The site to be bound on this target, a DUF2218 domain-containing protein from Gammaproteobacteria, is a largely helical surface where aromatic and aliphatic side chains lie among histidines, lysines and arginines. A binder has to cover the nonpolar parts while accommodating polar and positively charged neighbors, which are costly to take out of water. Every structure and every change in binding described here is a computed prediction, not a measurement.

Target sequence: MKYAITYIETEKASKYLSVLCRHFSRKVAATWNEAHGEINFPVGRCMMIVNDNELLIECRSKDEEQLEKQQTIIDSHLHLFSRREPIEAVWQYSTQPARVVTN

Starting binder sequence: MSEKKREMYRAFYELMKKRREELLQRLPEKQRPKARKLMEEAVEYFVEHFDDPEDAREQFLFGPEFAVDVVAEEEEEEEEEEENQ

Here is the predicted structure of the unmutated complex.
């Protein structure tokens, strides 16, 4: 499995999660609430987590080619939010999932 | 721009034009100019970031629909802020 992870700082983190998940749910399987989202693309799974003003997006795909396709889908949609505020997605790559530390 | 990229742009622009009016009907008339502009930006972005015409065509069908969703959410947010005073 190949992972790509980004953290986006925004006061609209929960709104972006909801808009993205609602949009994709019309075409693929997606489940979400104001703090957590999961989108199952043909090319891989996208997971989103909101923590305060931080939107975590994790893309998981079986290989680099599918991961790049998933990232392009996500980036192209994040780009449309940049009309109102700067959004800079910096992706970190791994063969391990993101570890979420809960209390 | 290469000849393949120009052919992709033309094909996607024609696809966008066929879908544009249908998608714009989902929005109030006053919001349609902003959504139309965003749809054109989406076409440019997809052409620039996809080199396989078949992949780009499939991904393009998501772009114009998302542009409508983004504009609708932006207008609702602005209206709520103005009316909650």
């Amino acid at each position: 499995m190949k992972y790509a992870i980004t953290y986006i700082e925004t006061e609209k983190a929960s709104k972006y999660l909801s808009v993205l998940c609602r949009h994709f749910s019309r075409k693929v399987a997606a489940t979400w609430n104001e703090a957590h989202g999961e989108i199952n693309f043909p090319v891989g799974r996208c997971m989103m987590i909101v923590n305060d003003n931080e939107l975590l997006i994790e893309c998981r795909s079986k290989d680099e080619e599918q991961l790049e396709k998933q990232q392009t889908i996500i980036d192209s949609h994040l780009h449309l939010f940049s009309r109102r505020e700067p959004i800079e997605a910096v992706w970190q790559y791994s063969t391990q999932p993101a570890r979420v530390v809960t209390n | 721009m290469s000849e393949k990229k120009r052919e992709m742009y033309r094909a996607f622009y024609e696809l966008m034009k066929k879908r544009r009016e249908e998608l714009l009907q989902r929005l109030p008339e006053k919001q349609r100019p902003k959504a139309r502009k965003l749809m054109e930006e989406a076409v440019e972005y997809f052409v620039e970031h996809f080199d396989d015409p078949e992949d780009a065509r499939e991904q393009f069908l998501f772009g114009p629909e998302f542009a409508v969703d983004v504009v609708a959410e932006e207008e609702e947010e602005e209206e709520e802020e103005e009316e909650n005073q």

The starting design, an 85-residue minibinder, meets the target mainly through its second and third helices. Every mutation is in the binder, and each variant is compared with the baseline, the best design up to that point.

## Variant 1: E77N

When E77N is introduced, the predicted complex is about as tight as before. The binder's E77, on helix 3, forms salt bridges with target K12 and R84. The shorter, neutral asparagine gives these up and instead packs and hydrogen-bonds with target K15. The new contact may compensate, or the exposed ion pairs may be worth little.

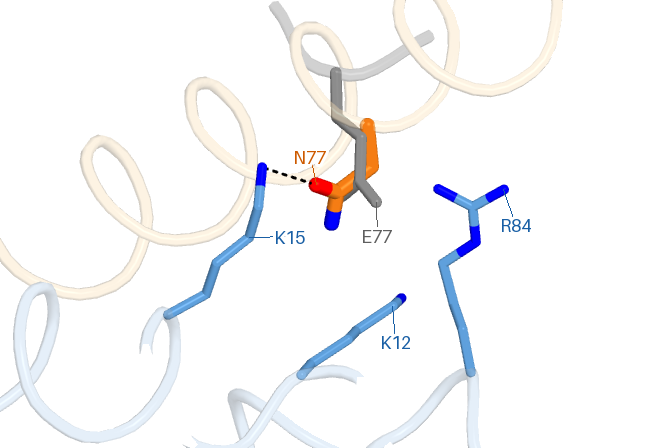
E77N near target K12, K15 and R84, with the old side chain in gray, the new one in orange and the target's residues in blue. Throughout, dashed lines are the polar contacts of just the one model drawn; only those that persist from model to model count as bonds in the text.

## Variant 2: E65D

With E65D, the modelled complex seems more loosely bound. The binder's E65, also on helix 3, makes a salt bridge with target K27, whereas the aspartate cannot be placed with confidence. Aspartate keeps the charge but is one methylene shorter and less suited to a helix. Either difference could matter, though the uncertain structure leaves the cause open.

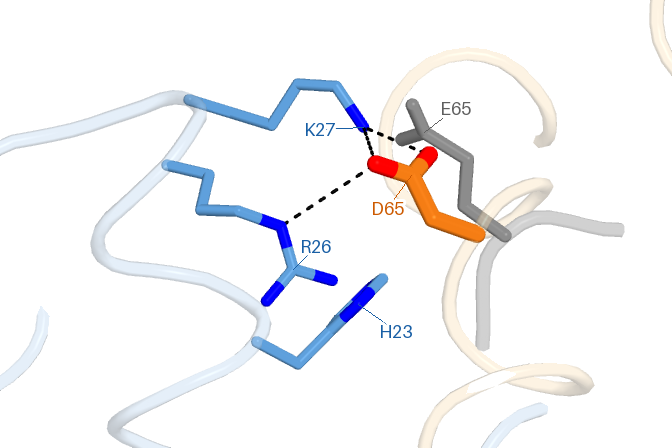
E65D with target H23, R26 and K27.

## Variant 3: F62H

The predicted effect of F62H on binding is neutral. On helix 3, the binder's F62 rests against target K27, while the smaller, more polar histidine only grazes target H23 and K27. Binder D55 and Q59 also lose their contacts with target K69 and I73. Since so little changes overall, the phenylalanine probably contributes only modestly.

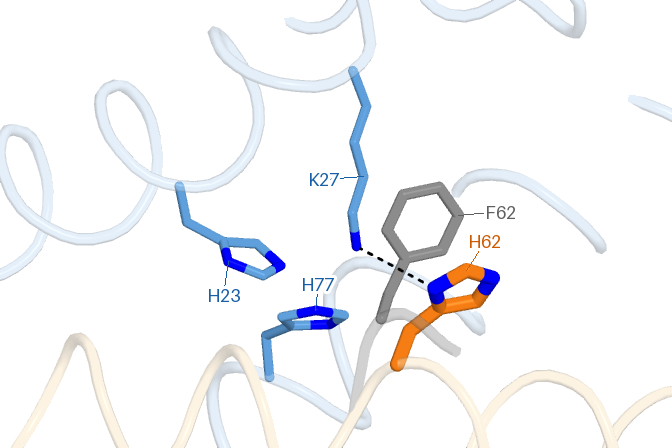
F62H with target H23, K27 and H77.

## Variant 4: L38V

When L38V is introduced, computed binding is essentially no different. The binder's L38, on helix 2, lies against target L80 and R83, and the shorter valine reaches only R83. Meanwhile binder E41 gains a salt bridge with target R83, and binder E78 loses one with target R84. These shifts may roughly cancel.

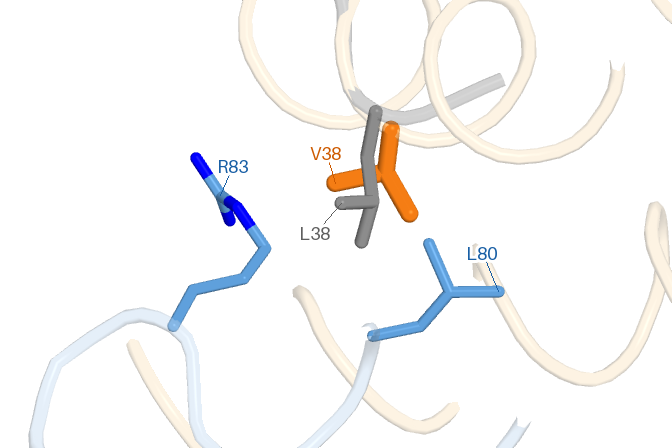
L38V with target L80 and R83.

## Variant 5: V70W

With V70W, the complex is predicted to be more loosely bound. The binder's V70 makes a compact nonpolar contact from helix 3 to target F81. The model finds no reliable placement for the tryptophan. A plausible reading is that the large indole ring does not fit a space that suits valine.

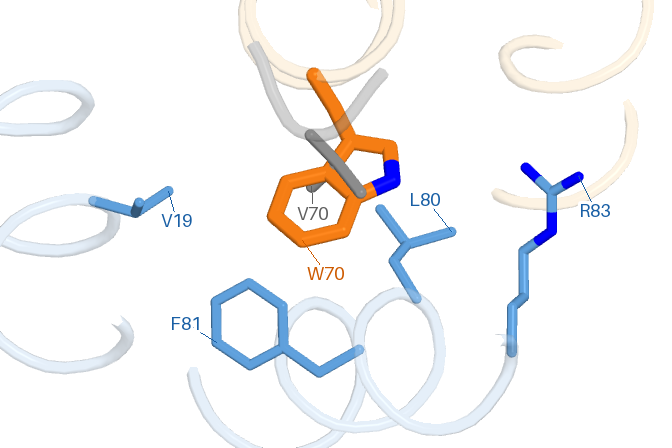
V70W with target V19, L80, F81 and R83.

## Variant 6: Q59W

Q59W is expected to be neutral for binding. The binder's Q59, on helix 3, touches target I73. Tryptophan keeps that contact and extends to F41, on a strand of the target. The added aromatic contact looks attractive but brings no clear benefit, and the contacts do not show why.

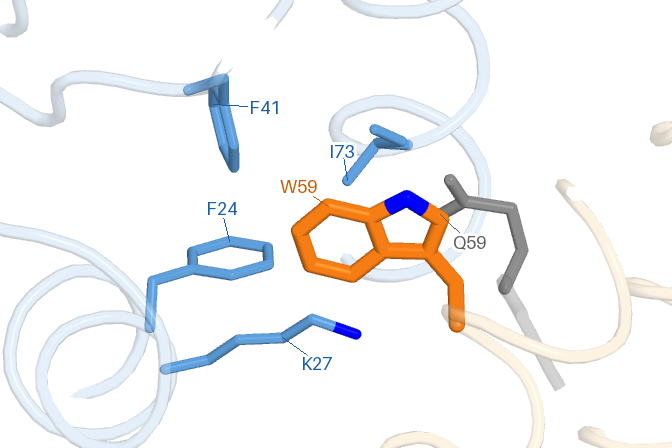
Q59W with target F24, K27, F41 and I73.

## Variant 7: E41R

When E41R is introduced, the modelled complex is about as tight as the baseline. The binder's E41, on helix 2, merely brushes target R83. Arginine packs against target H79 and hydrogen-bonds to H79 and S82, while binder Y45 picks up target D75. The cost of placing a positive charge near a basic surface may offset these gains.

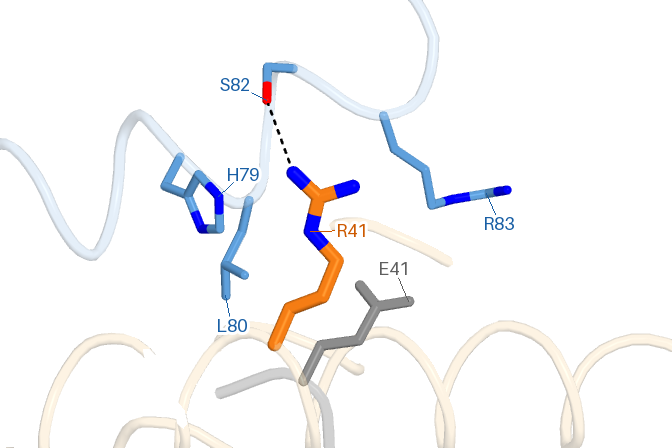
E41R with target H79, L80, S82 and R83.

## Variant 8: F66M

With F66M, the predicted complex seems just as tightly bound. The binder's F66 sits in the middle of the helix 3 interface, among target V19, L20, H23, H77, L80 and F81. Methionine loses V19 and L20 but keeps the rest. Binder V70 gains target L80, and binder L38 loses target R83. A long, flexible nonpolar chain can apparently stand in for the ring.

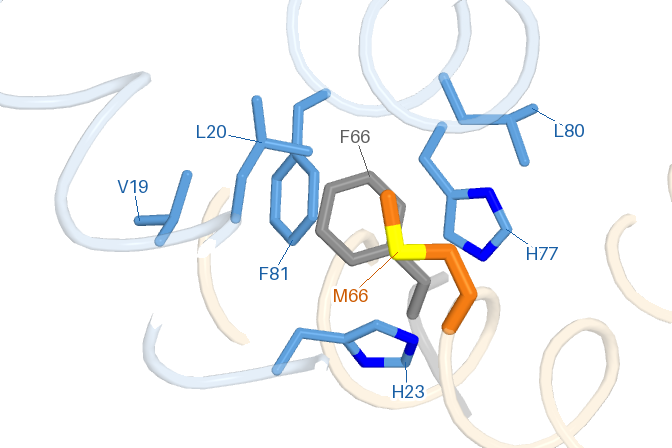
F66M with target V19, L20, H23, H77, L80 and F81.

## Variant 9: F62W+G63L

The predicted effect of F62W+G63L is favorable for binding. Where the binder's F62 rests only on target K27, tryptophan also reaches F24, F41, I73 and H77. Next door on helix 3, G63 has no steady contact, but leucine lies against target S76 and H77. Binder Y45 also gains target D75.

Both mutations cover more target surface with nonpolar atoms, and replacing glycine should steady the helix. Because they arrive together, neither can take the credit alone. This variant becomes the baseline.

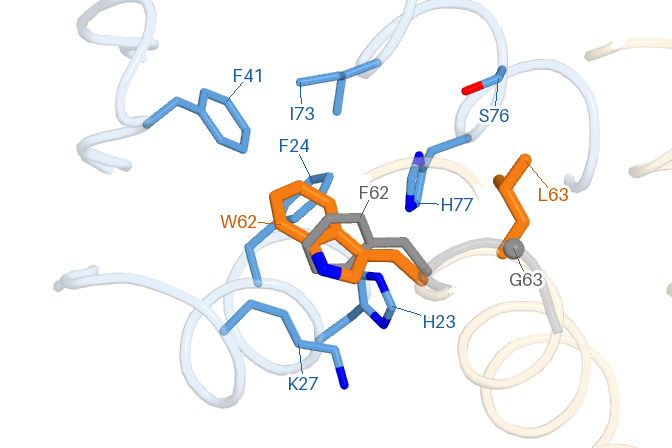
F62W+G63L with target H23, F24, K27, F41, I73, S76 and H77.

## Variant 10: F66L+E74D

When F66L+E74D is introduced, the computed complex is weaker. Leucine at binder position 66 keeps target H23, H77 and L80 but loses V19, L20 and F81. Farther along helix 3, aspartate retains E74's salt bridge with target R83 and adds one with R84, while binder E77 loses one with target K15. A less well filled pocket is a plausible cause, particularly as the tolerated methionine keeps F81, but E74D may contribute.

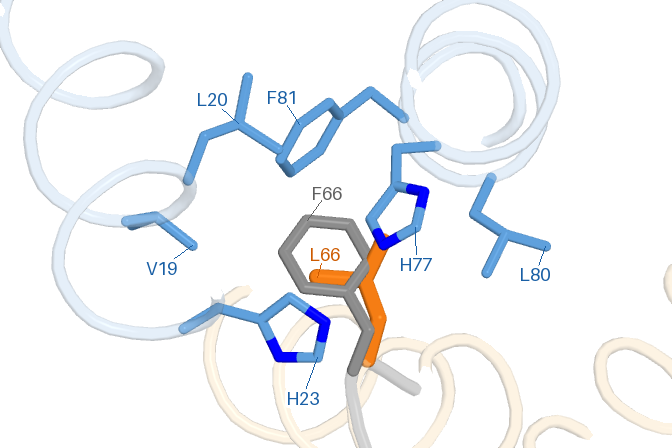
F66L with target V19, L20, H23, H77, L80 and F81.

## Variant 11: E73M

With E73M, the modelled complex seems more tightly bound. The binder's E73, on helix 3, touches target K15 and V19 and forms a salt bridge with K15. Methionine gives up the ion pair, keeps both packing contacts and adds target Y16 and F81. Covering this largely nonpolar patch is probably worth more than pairing with the lysine.

Elsewhere, binder E65 and E78 settle against target R26 and R84, respectively, and binder Y45 leaves target D75. The binder's own R26 also comes close to the target's R26, a meeting of like charges. E73M joins the baseline.

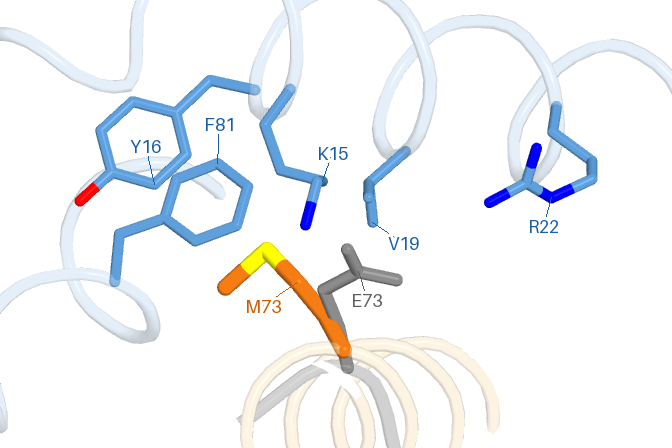
E73M with target K15, Y16, V19, R22 and F81.

## Variant 12: V71W

V71W is predicted to be strongly unfavorable for binding. Neither valine nor tryptophan at this helix 3 position makes steady contact with the target. Binder L63 and E78 lose their packing against target S76 and R84, and the two R26 side chains move apart. These changes hardly explain so large a loss. The bulky ring may disturb the binder's own packing.

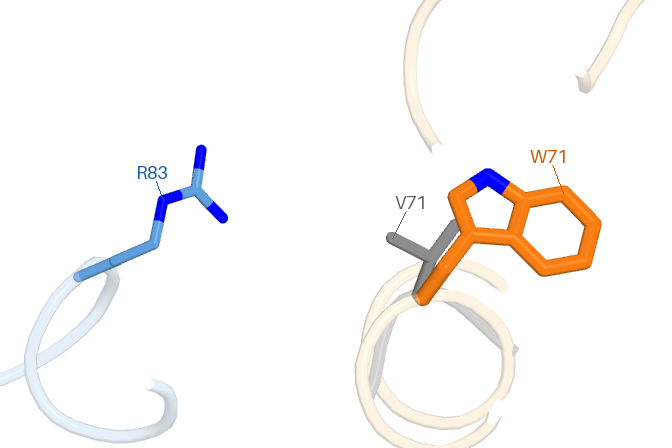
V71W with target R83.

## Variant 13: E65G+E74Q

When E65G+E74Q is introduced, the predicted complex is much weaker. In the baseline, binder E65 packs against target H23 and R26 and forms salt bridges with R26 and K27. Glycine keeps only a glancing contact with H23. Glutamine at binder position 74 still touches target R84 but loses the salt bridge with R83.

Binder W62 shifts from target I73 toward H23 and V28, binder D69 loses its hydrogen bond to target H23, and binder E77 loses its salt bridge with target R84. Removing acidic partners and loosening the helix with glycine could both hurt, and the mutations' shares cannot be separated.

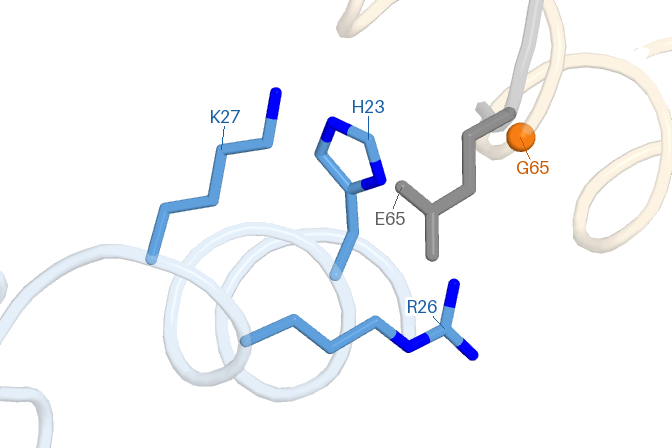
E65G with target H23, R26 and K27.

## Variant 14: F46G

With F46G, the computed complex seems as tightly bound as before. The binder's F46, on helix 2, rests on target S76, and glycine makes no steady contact. Binder D52 gains a salt bridge with target K69, while binder K34 approaches the like-charged target R83. A phenyl ring against a small polar residue may offer little to lose.

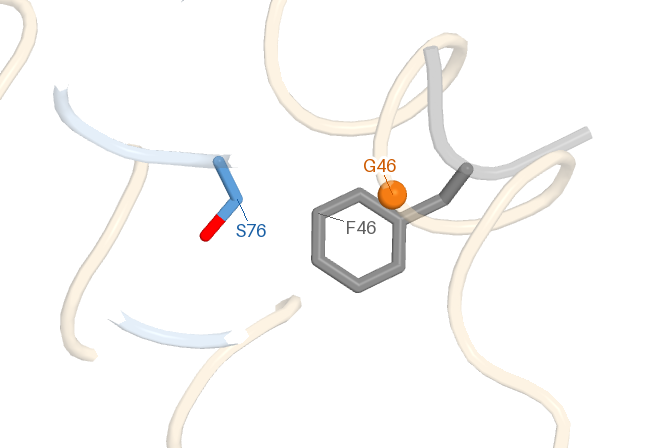
F46G with target S76.

## Variant 15: R20E

The predicted effect of R20E is strongly favorable for binding. Position 20 lies on the binder's helix 1, and neither side chain makes steady contact with the target. Elsewhere, binder Q59 gains target T72, binder W62 gains target H23 and V28, and binder E78 stops packing against target R84.

Direct contacts do not explain the size of the gain. Reversing the charge might improve long-range attraction to the basic site, or it might adjust how the binder's helices sit together. R20E is carried into the baseline.

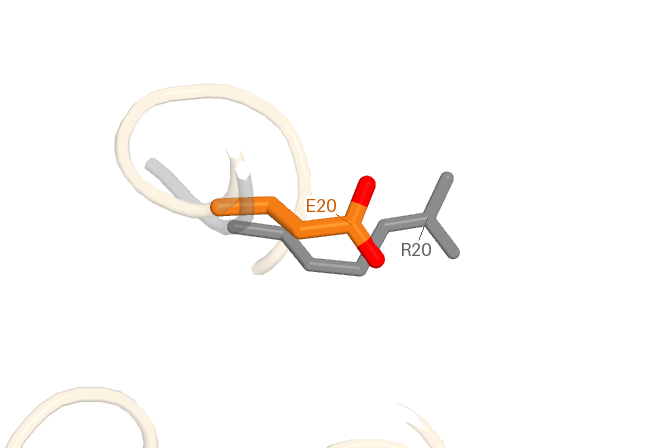
R20E, with no target residue close enough to be drawn.

## Variant 16: Y45D+F66R

When Y45D+F66R is introduced, the modelled complex is far weaker. The binder's Y45, on helix 2, covers target S76 and H79, whereas aspartate has no steady contact. Arginine at binder position 66 keeps only target H77 and L80, losing V19, L20, H23 and F81. Among other shifts, binder D69 and V70 move onto target F81 and L80, and binder L38 and F46 lose target L80 and T72. A charge in the largely nonpolar pocket is probably costly, but the missing tyrosine may matter too.

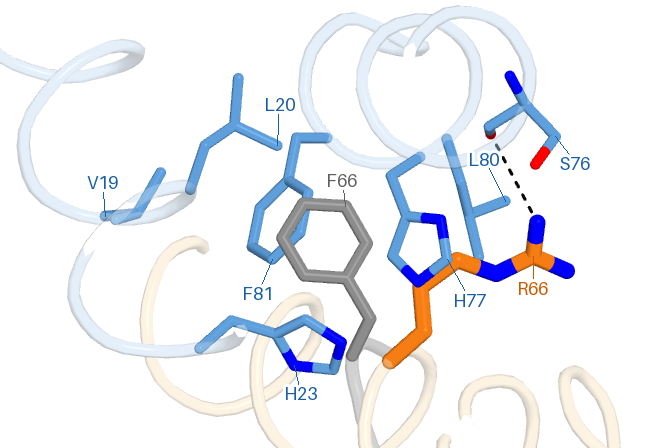
F66R with target V19, L20, H23, S76, H77, L80 and F81.

## Variant 17: R26A+L63Y

With R26A+L63Y, the complex is predicted to be much more loosely bound. Alanine on the binder's helix 1 removes the like-charge approach to target R26. Tyrosine keeps the contacts of binder L63 with target S76 and H77, adds L80 and hydrogen-bonds to the S76 backbone.

Both changes look helpful locally, and binder V70 gains target L80. However, binder W62 loses target H23 and I73, and binder F46 loses target T72. The larger tyrosine may displace its neighbors, or the binder's arginine may have a structural role.

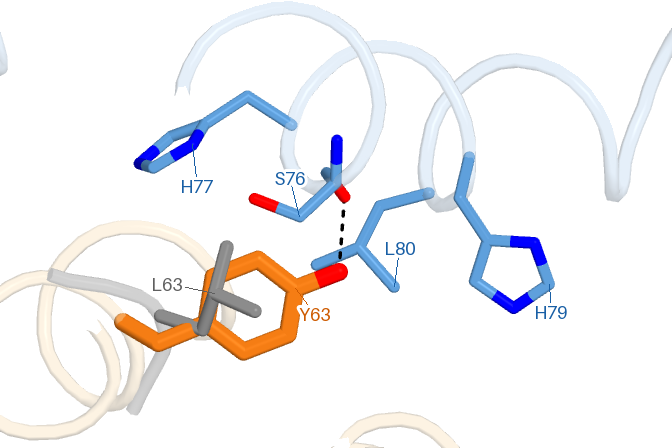
L63Y with target S76, H77, H79 and L80.

## Variant 18: E65A

E65A is expected to be strongly unfavorable for binding. In this baseline, binder E65 both packs against target R26 and forms a salt bridge with it. Alanine scarcely reaches the arginine, and binder W62 loses target H23. This single mutation is informative because alanine is an excellent helix former. The loss therefore points to the glutamate side chain itself, and the weaker prediction for E65D suggests that length matters as well as charge.

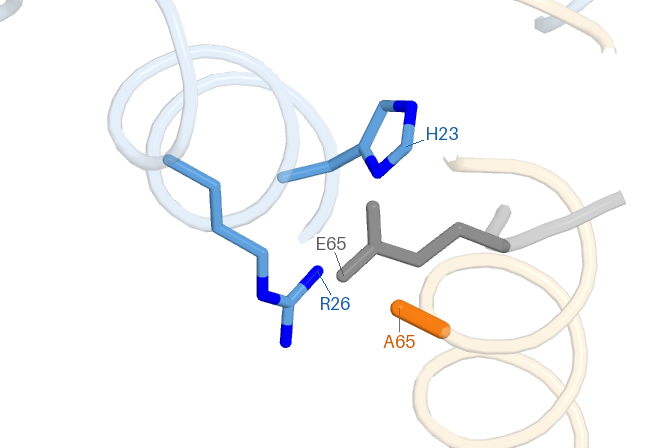
E65A with target H23 and R26.

## Variant 19: E65D+E77W

When E65D+E77W is introduced, the computed complex is weaker. Aspartate at binder position 65 touches target H23 but no longer pairs with R26. Tryptophan at binder position 77 trades the salt bridge with target K12 for packing against K12, K15, Y16 and R84. Binder E81 gains a salt bridge with target R84 as binder E74 loses one. Since E65D is also unfavorable alone on an earlier baseline, it is the likelier cause, and the tryptophan's own effect remains unknown.

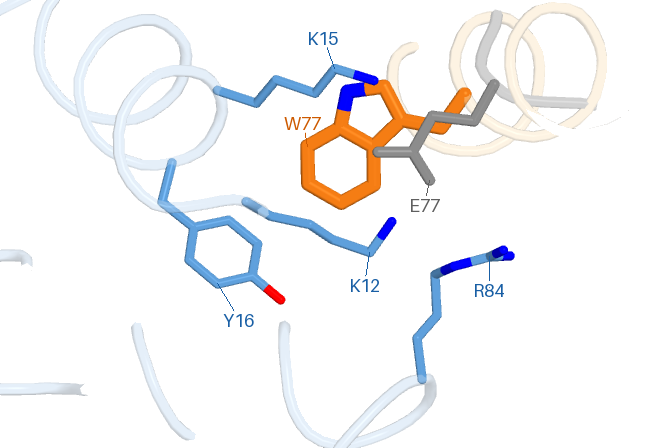
E77W with target K12, K15, Y16 and R84.

## The final design

The best design overall is variant 15, which carries R20E+F62W+G63L+E73M. It is predicted to bind far better than the starting design, and its interface is modelled with confidence.

Final binder sequence: MSEKKREMYRAFYELMKKREEELLQRLPEKQRPKARKLMEEAVEYFVEHFDDPEDAREQFLWLPEFAVDVVAMEEEEEEEEEENQ

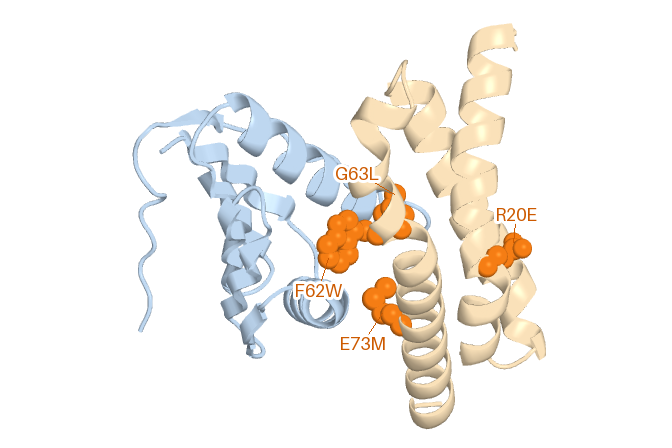
The whole final complex, with the target in pale blue, the binder in pale orange and the side chains that differ from the start as orange spheres.

## What this target wants

The predictions favor a nonpolar strip along the binder's helix 3. Tryptophan at position 62 spreads over target F24, K27, F41, I73 and H77, beside leucine at 63 on target S76 and H77, a pair whose benefit is only seen together. Position 66 suits phenylalanine, or methionine on the starting design, against target H23, H77, L80 and F81. A compact valine at 70 meets target F81, and methionine at 73 covers target Y16, V19 and F81.

Around that strip, the predictions favor selected acidic residues. The clearest is glutamate at binder position 65, long enough to pair with target R26 or K27. Binder D69 and E74 also pair with target arginines, though neither is tested alone. Glutamate at binder position 20 is strongly favored without steady target contact. Binder positions 38, 41, 46, 59 and 77 tolerate the single mutations tried.

The predictions argue against shortening or neutralizing binder position 65 and against tryptophan at 70 or 71. Leucine or arginine at 66 and tyrosine at 63 also deserve caution, although each appears only alongside another mutation. Throughout, added contacts alone are an unreliable guide to predicted binding, so it pays to check what a new side chain does to its neighbors.